Reading the interface between a minibinder and Rap1a

The target is a Rap1a immunity protein domain-containing protein from Paraburkholderia, possibly one domain of it: MRVSKFALALLTACFTLNASAEMTAAQYKLWAHTDNNSVYAAYITGTINALGWANGDLVSKKRPPLFCPPQNLAIGNQNVYPLLDQFFTNHPGLSDDFPIGLAILRTLQAAFPC

The starting design is a 63-residue minibinder: MTAEEIFKEAEEFIFKLHKGDESKLKIIRSFEPNLIKAIEENGIKNLEEFKEYLRENYPPLFQ

Structure prediction before any mutation:
Amino acid sequence: MRVSKFALALLTACFTLNASAEMTAAQYKLWAHTDNNSVYAAYITGTINALGWANGDLVSKKRPPLFCPPQNLAIGNQNVYPLLDQFFTNHPGLSDDFPIGLAILRTLQAAFPC
Amino acid sequence: MTAEEIFKEAEEFIFKLHKGDESKLKIIRSFEPNLIKAIEENGIKNLEEFKEYLRENYPPLFQ
Repeated sequence: MRVSKFALALLTACFTLNASAEMTAAQYKLWAHTDNNSVYAAYITGTINALGWANGDLVSKKRPPLFCPPQNLAIGNQNVYPLLDQFFTNHPGLSDDFPIGLAILRTLQAAFPC
Repeated sequence: MTAEEIFKEAEEFIFKLHKGDESKLKIIRSFEPNLIKAIEENGIKNLEEFKEYLRENYPPLFQ
């Protein structure tokens, strides 16, 4: 069986085109506030929800939670956007590649310390 | 005072506290439904009682 050098090169190029799924600070600043960014909004919603489930899992195992919001507060994108904007304003030296997932975690920890 | 009136006083207080910084207004407004409910559920009667609640539960408003 012969695979052409061109076909093998295309296959390799396809694997190298798999970009990281990590949303960056630059992408957030450019796109998160625009009306047509449902992908970035979903990324942020997913991150918030995952951190909430991680909190619940830690509490169920009698371990310290990642952050401590007021009782009965359901945190959503509308709350996180202004808090995250403040985080970046307070940390102007962070790179454009700073991962949004980490920024959200640090934002929630600063907003709702334990 | 109504919960809505107390919330509006708190918005003005936060805005003045931060010398007109609109980012702090955006933060408190993002929690408005939850804060109005909290005023009602905790029997908060005025701005001074609400400030104490906010300092304990929403520290970013005072940063």

The site on the target combines helical residues (Gln78, Asn79, Pro82, Leu83, Gln86, Ala110 and Ala111) with loop residues (Pro70, Leu73, Phe112 and Pro113). Below, every residue numbered 70 or higher belongs to the target, and every lower number to the binder. All structures and outcomes here are computed predictions, plausible but untested by experiment.

The binder's second helix lies across this site. Lys24 hydrogen-bonds to Gln86, Ile27 rests against Pro82, Leu83 and Gln86, and Ser30 makes a backbone hydrogen bond to Asn79. Phe31 meets Leu73, Asn79, Leu83 and Phe112, while Asn34 touches Leu73. Further along the binder, Asn57 in the third helix contacts Pro70, and Tyr58, Pro59 and Pro60 follow in a loop. Each variant is built on, and compared with, the working design, meaning the best one so far.

The first variant, Tyr58Phe/Pro60Ser, is favored by the calculation and becomes the working design. Tyr58 lay against target Pro70, Leu73 and Phe112, whereas phenylalanine, lacking the hydroxyl, keeps only Phe112. Ser60 gives up proline's contact with Leu83 but stays against Ala111 and hydrogen-bonds to its backbone. Elsewhere, Asn34 gains a hydrogen bond to the backbone of Ala74, and Phe31 leaves Leu83. This comparison alone cannot say which edit helps.

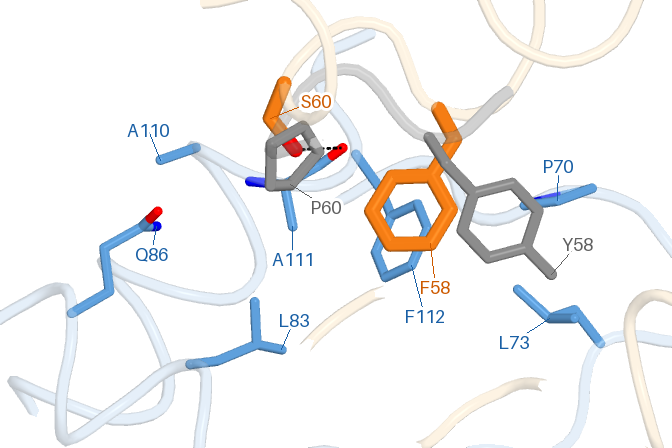
Tyr58Phe/Pro60Ser near target Pro70, Leu73, Ala111 and Phe112, with old side chains in gray, new ones in orange and target residues in blue. The close-ups each come from a single predicted structure, whose polar contacts are dashed; a bond that most other predictions lack is treated as absent in the text.

Asn34Val is predicted to weaken binding greatly. Valine touches target Leu73 but cannot replace the amide's hydrogen bond to the Ala74 backbone. A greasy contact appears to be a poor exchange for a small polar group at this point on the second helix.

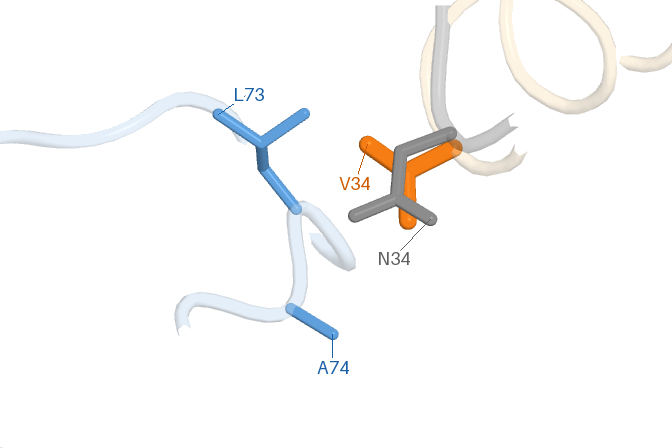
Asn34Val beside target Leu73 and Ala74.

Ser23Thr/Phe31Val ranks far worse, and the model cannot place the binder with confidence. Ser23 only grazed target Gln86, while the Phe31 ring lay among Leu73, Asn79 and Phe112. Valine is probably too short to fill that space, although the edit at position 23 may contribute.

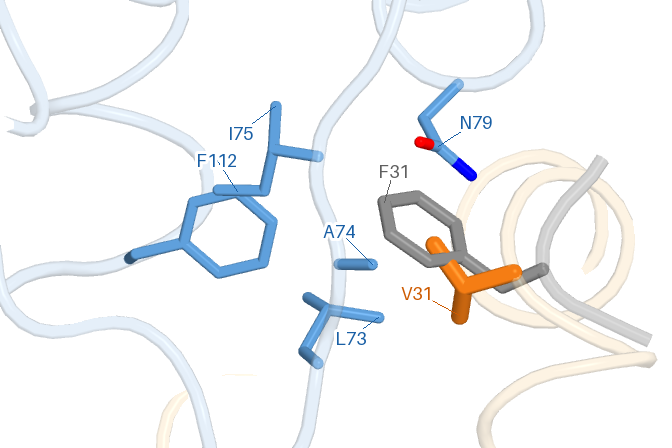
Phe31Val among target Leu73, Asn79 and Phe112.

With Asn34Pro, predicted binding is weaker. Like valine, proline touches target Leu73 and loses the hydrogen bond to Ala74, and here Phe31 also regains Leu83. Proline often disrupts helices, yet it costs less than valine does, a difference the contacts do not clearly explain.

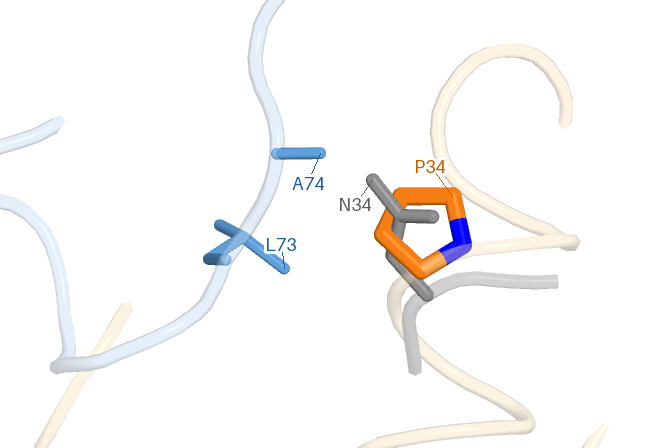
Asn34Pro beside target Leu73 and Ala74.

Ser30Glu is strongly disfavored and leaves the binding arrangement uncertain. Ser30 sits close enough to target Asn79 for a backbone hydrogen bond. Glutamate has the same backbone, so the likely difficulty is fitting a longer, charged side chain where the two helices approach each other.

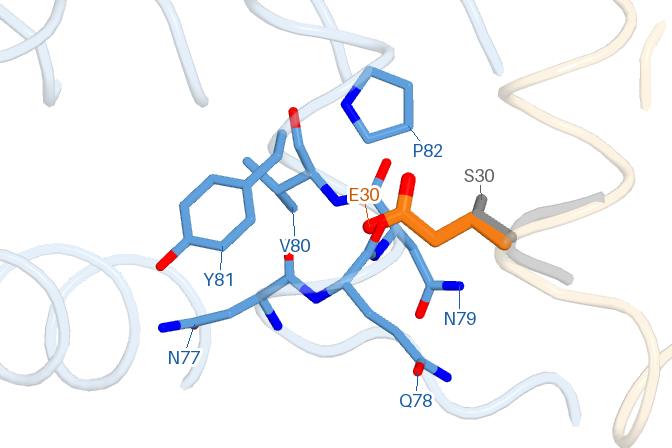
Ser30Glu, laid onto the earlier design's pose, near target Gln78, Asn79 and Pro82.

Phe58Tyr is expected to enhance affinity, and this variant becomes the working design. The restored tyrosine again reaches target Pro70 and Leu73 as well as Phe112, which suggests that it covers this nonpolar patch more fully. Asn34 loses its hydrogen bond to Ala74, so a design can improve without that bond. Only Pro60Ser now differs from the start, which assigns the earlier gain to the serine.

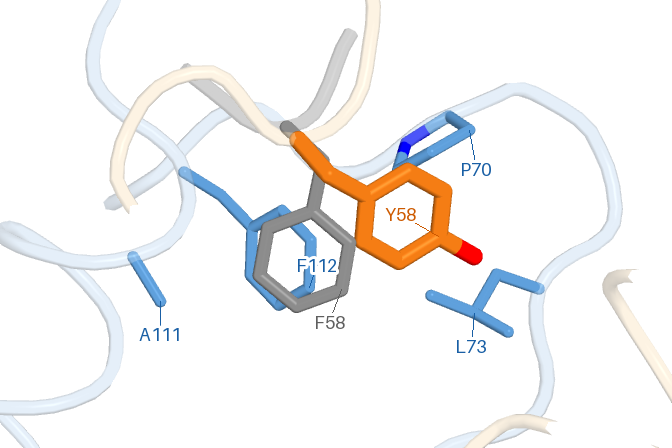
Phe58Tyr against target Pro70, Leu73 and Phe112.

Asn34Lys ranks much worse, with no dependable placement of the binder. In the working design, Asn34 simply leans on target Leu73, and a long, positively charged side chain may be ill suited to that neighbor. Together with valine and proline, lysine suggests that asparagine's compact, neutral, polar form matters beyond any one hydrogen bond.

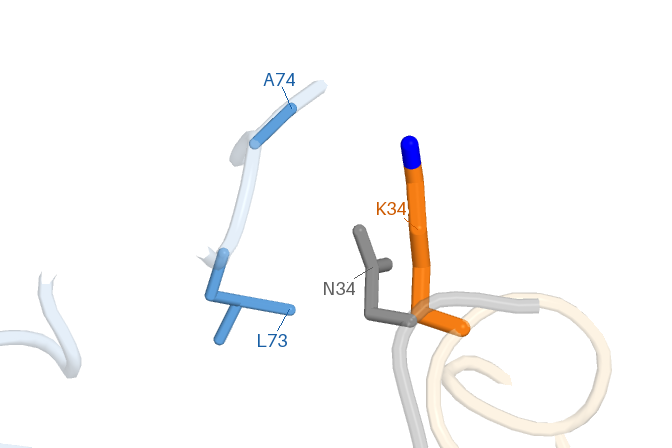
Asn34Lys near target Leu73 and Ala74.

For Phe31Tyr/Asn57Ile, predicted binding is far weaker. Tyr31 keeps target Leu73 and Asn79 and adds contact with Ala74, including a hydrogen bond to its backbone, but loses Phe112. Ile57 trades Pro70 for Gln71 and Leu73, with a hydrogen bond between its own backbone and that of Gln71. The binder shifts: Ser30 gains a hydrogen bond to Asn79, Ile27 leaves Pro82 for Ala111 and Phe112, and Lys24 loses Gln86. Either edit could be responsible, but the new hydrogen bonds evidently do not make up for the rearrangement.

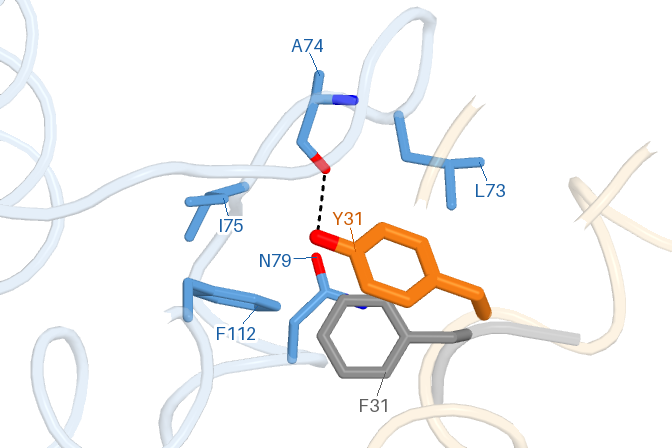
Phe31Tyr among target Leu73, Ala74, Asn79 and Phe112.

The calculation heavily disfavors Lys26Leu/Ser60Val and finds no reliable way to seat it. Lys26 only brushed target Pro82, and Ser60 lay against Ala111. Leucine removes a charge from the edge of the interface, while valine puts a branched side chain close to the target. Their effects cannot be separated.

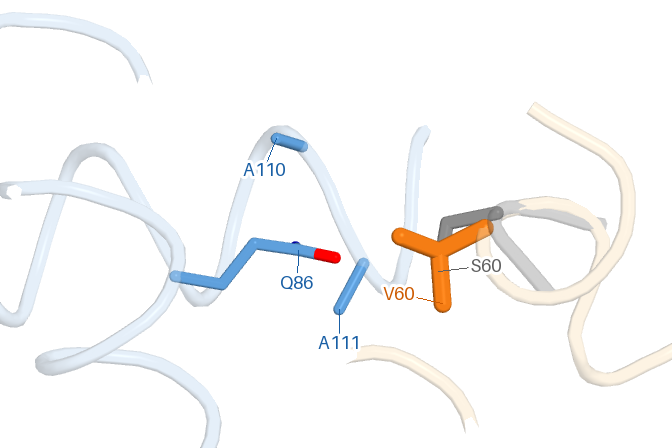
Ser60Val, laid onto the earlier design's pose, near target Gln86, Ala110 and Ala111.

Lys24Tyr/Ser60Arg is expected to reduce affinity. Tyr24 still rests on target Gln86 but lacks the hydrogen bond that lysine made. Arg60 keeps Ala111 and reaches over to form its own hydrogen bond with Gln86, and Phe31 picks up Leu83. Supplying Gln86 with a different partner is not enough here, though neither edit can be blamed individually.

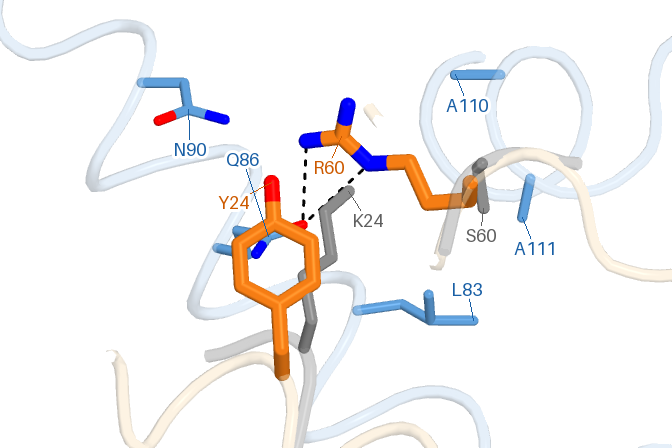
Lys24Tyr/Ser60Arg around target Leu83, Gln86 and Ala111.

Pro59Leu ranks far below the working design. Pro59 lay against target Pro113, but leucine finds no lasting contact. Binder Leu61 comes up against Ala111 and Phe112 instead, and Lys24 no longer nestles against Gln86. Proline restricts the backbone, so it probably both supplies a contact and holds this loop in shape.

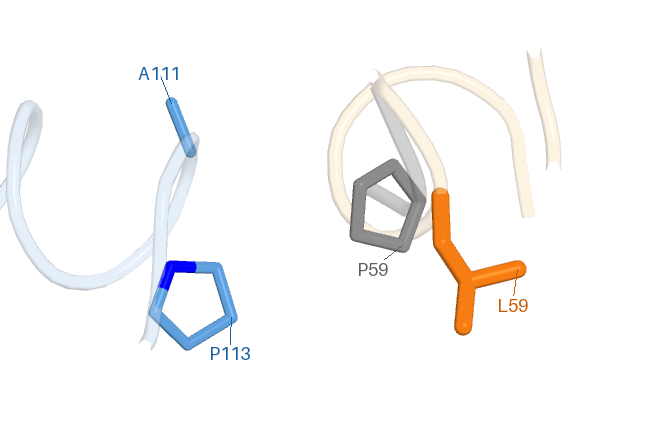
Pro59Leu near target Ala111 and Pro113.

Ile27Leu is predicted to weaken binding severely, and the binder's position becomes uncertain. Ile27 fitted against target Pro82, Leu83 and Gln86. Leucine is equally large and similarly hydrophobic, but branches one carbon further from the backbone. The result suggests that this spot depends on shape as well as greasiness.

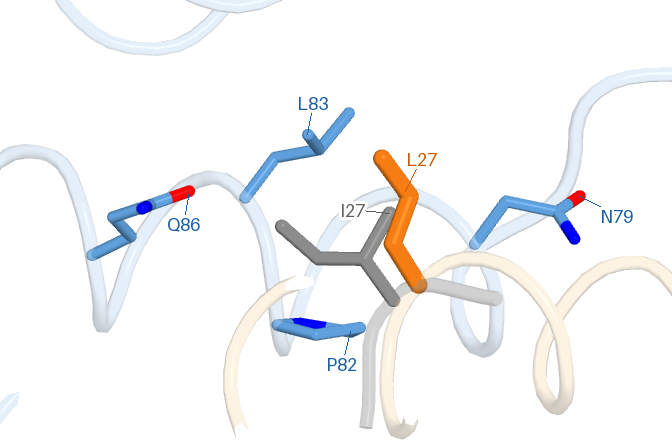
Ile27Leu against target Pro82, Leu83 and Gln86.

Lys26Gly is also strongly disfavored. Lysine made only a glancing contact with target Pro82, and glycine is just as marginal beside Leu83 and Gln86, but its neighbors rearrange. Ser23 gains a backbone hydrogen bond to Gln86, Ser30 meets Pro82, Ile27 leaves Pro82 and gains Ala111, and Lys24 loses Gln86 entirely. Glycine may loosen the helix or let it settle differently, so even a peripheral residue can matter.

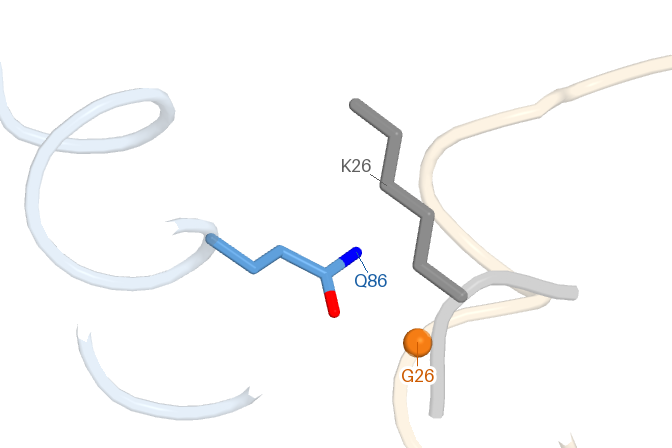
Lys26Gly near target Gln86, with the old binder laid onto the new pose.

With Ser30Ala, predicted binding is much weaker. The backbone hydrogen bond to target Asn79 survives, and alanine adds a contact with Leu83. Lys26 gains Gln86, Ile27 gains Ala111 and Phe31 gains Leu83, but Lys24 parts from Gln86 and Ile27 from Pro82. Since glutamate also fares badly, smallness and a hydroxyl may both be needed to keep the helix seated.

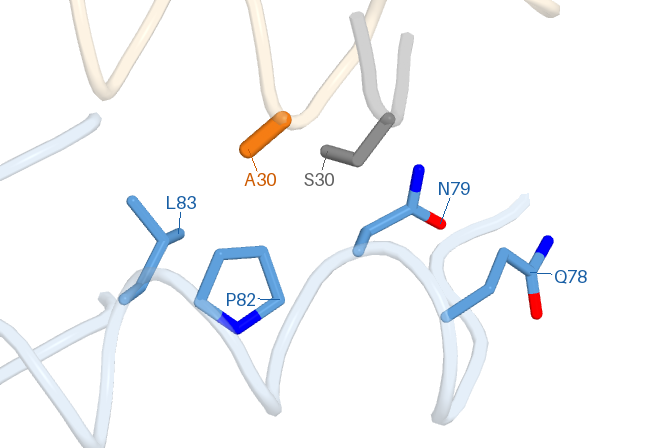
Ser30Ala near target Asn79, Pro82 and Leu83.

Lys26Met/Ile27Thr ranks far worse and yields no trustworthy arrangement of the complex. Methionine removes the charge beside target Pro82. Threonine keeps isoleucine's branching but is shorter and polar, plausibly a poor match for Pro82 and Leu83. Both positions are sensitive to single edits, so either could account for the loss.

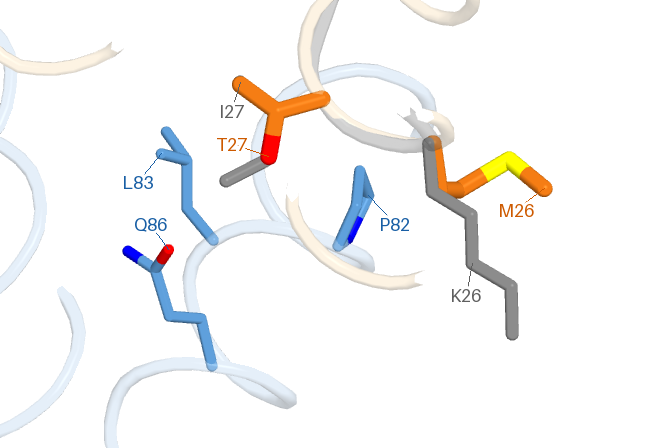
Lys26Met/Ile27Thr, laid onto the earlier design's pose, near target Pro82, Leu83 and Gln86.

Tyr58Glu is expected to reduce affinity sharply, and the model again cannot settle on a placement. A charged carboxylate replaces the ring that covered target Pro70, Leu73 and Phe112. Alongside the phenylalanine result, this suggests that the patch needs an aromatic surface, with tyrosine the better fit.

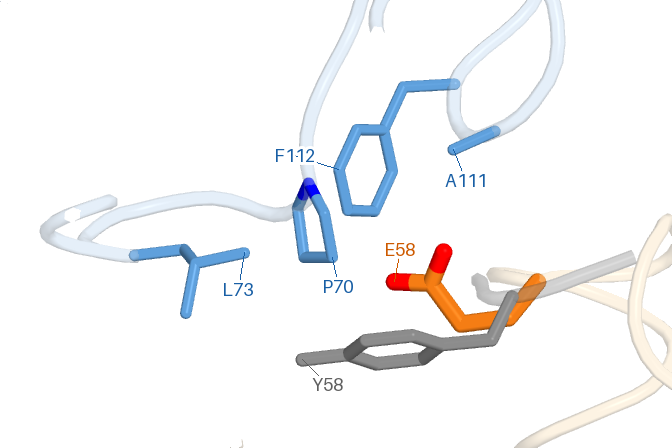
Tyr58Glu, laid onto the earlier design's pose, near target Pro70, Leu73 and Phe112.

Asn57Ser/Ser60Met leaves predicted binding essentially unchanged, so the working design stays. Ser57 touches target Pro70 as asparagine did, and Met60 keeps Ala111 while extending to Phe112. Both positions seem to allow some variety, although opposite effects could be cancelling.

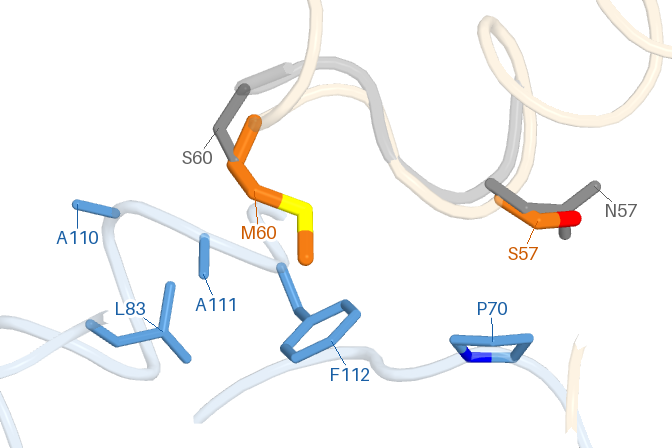
Asn57Ser/Ser60Met near target Pro70, Ala111 and Phe112.

The best design overall is the starting sequence with Pro60Ser alone: MTAEEIFKEAEEFIFKLHKGDESKLKIIRSFEPNLIKAIEENGIKNLEEFKEYLRENYPSLFQ

It ranks far better than the start, and its interface is predicted with confidence. Ser60 rests against target Ala111, but the hydrogen bond seen in the first variant is not evident here. The contacts therefore leave the gain unexplained, and a freer loop backbone is only one possibility.

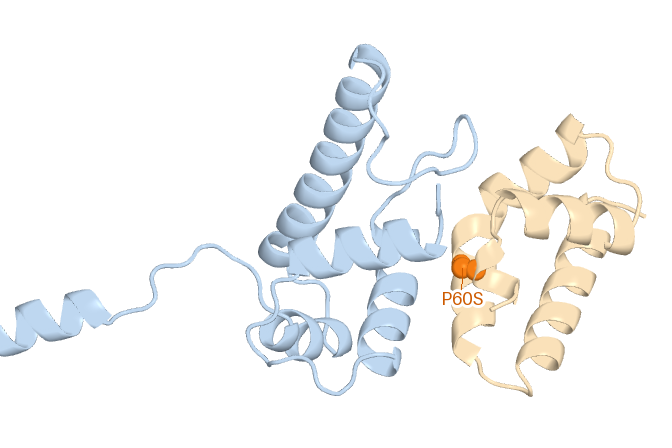
The final complex, with the target in pale blue, the binder in pale orange and the side chain that differs from the start as orange spheres.

For this target, the predictions favor a closely fitted nonpolar center flanked by polar residues. On the binder's second helix, that means isoleucine at 27 against target Pro82 and Leu83, and probably phenylalanine at 31 between Leu73 and Phe112, though that position was only edited in combination. Around them, the predictions favor serine at 30 beside Asn79, asparagine at 34 beside Leu73, and keeping the lysines at 24 and 26. In the loop, they favor tyrosine at 58 over Pro70, Leu73 and Phe112, proline at 59 against Pro113, and serine over proline at 60. Serine at 57 with methionine at 60 is tolerated.

The edits to avoid introduce charge at 30, 34 or 58, put nonpolar residues at 30 or 34, place glycine at 26, reshape the side chain at 27 or remove the proline at 59. Added contacts deserve caution when they come with Lys24 leaving target Gln86 and Ile27 leaving Pro82, because every variant showing that pattern ranks far worse.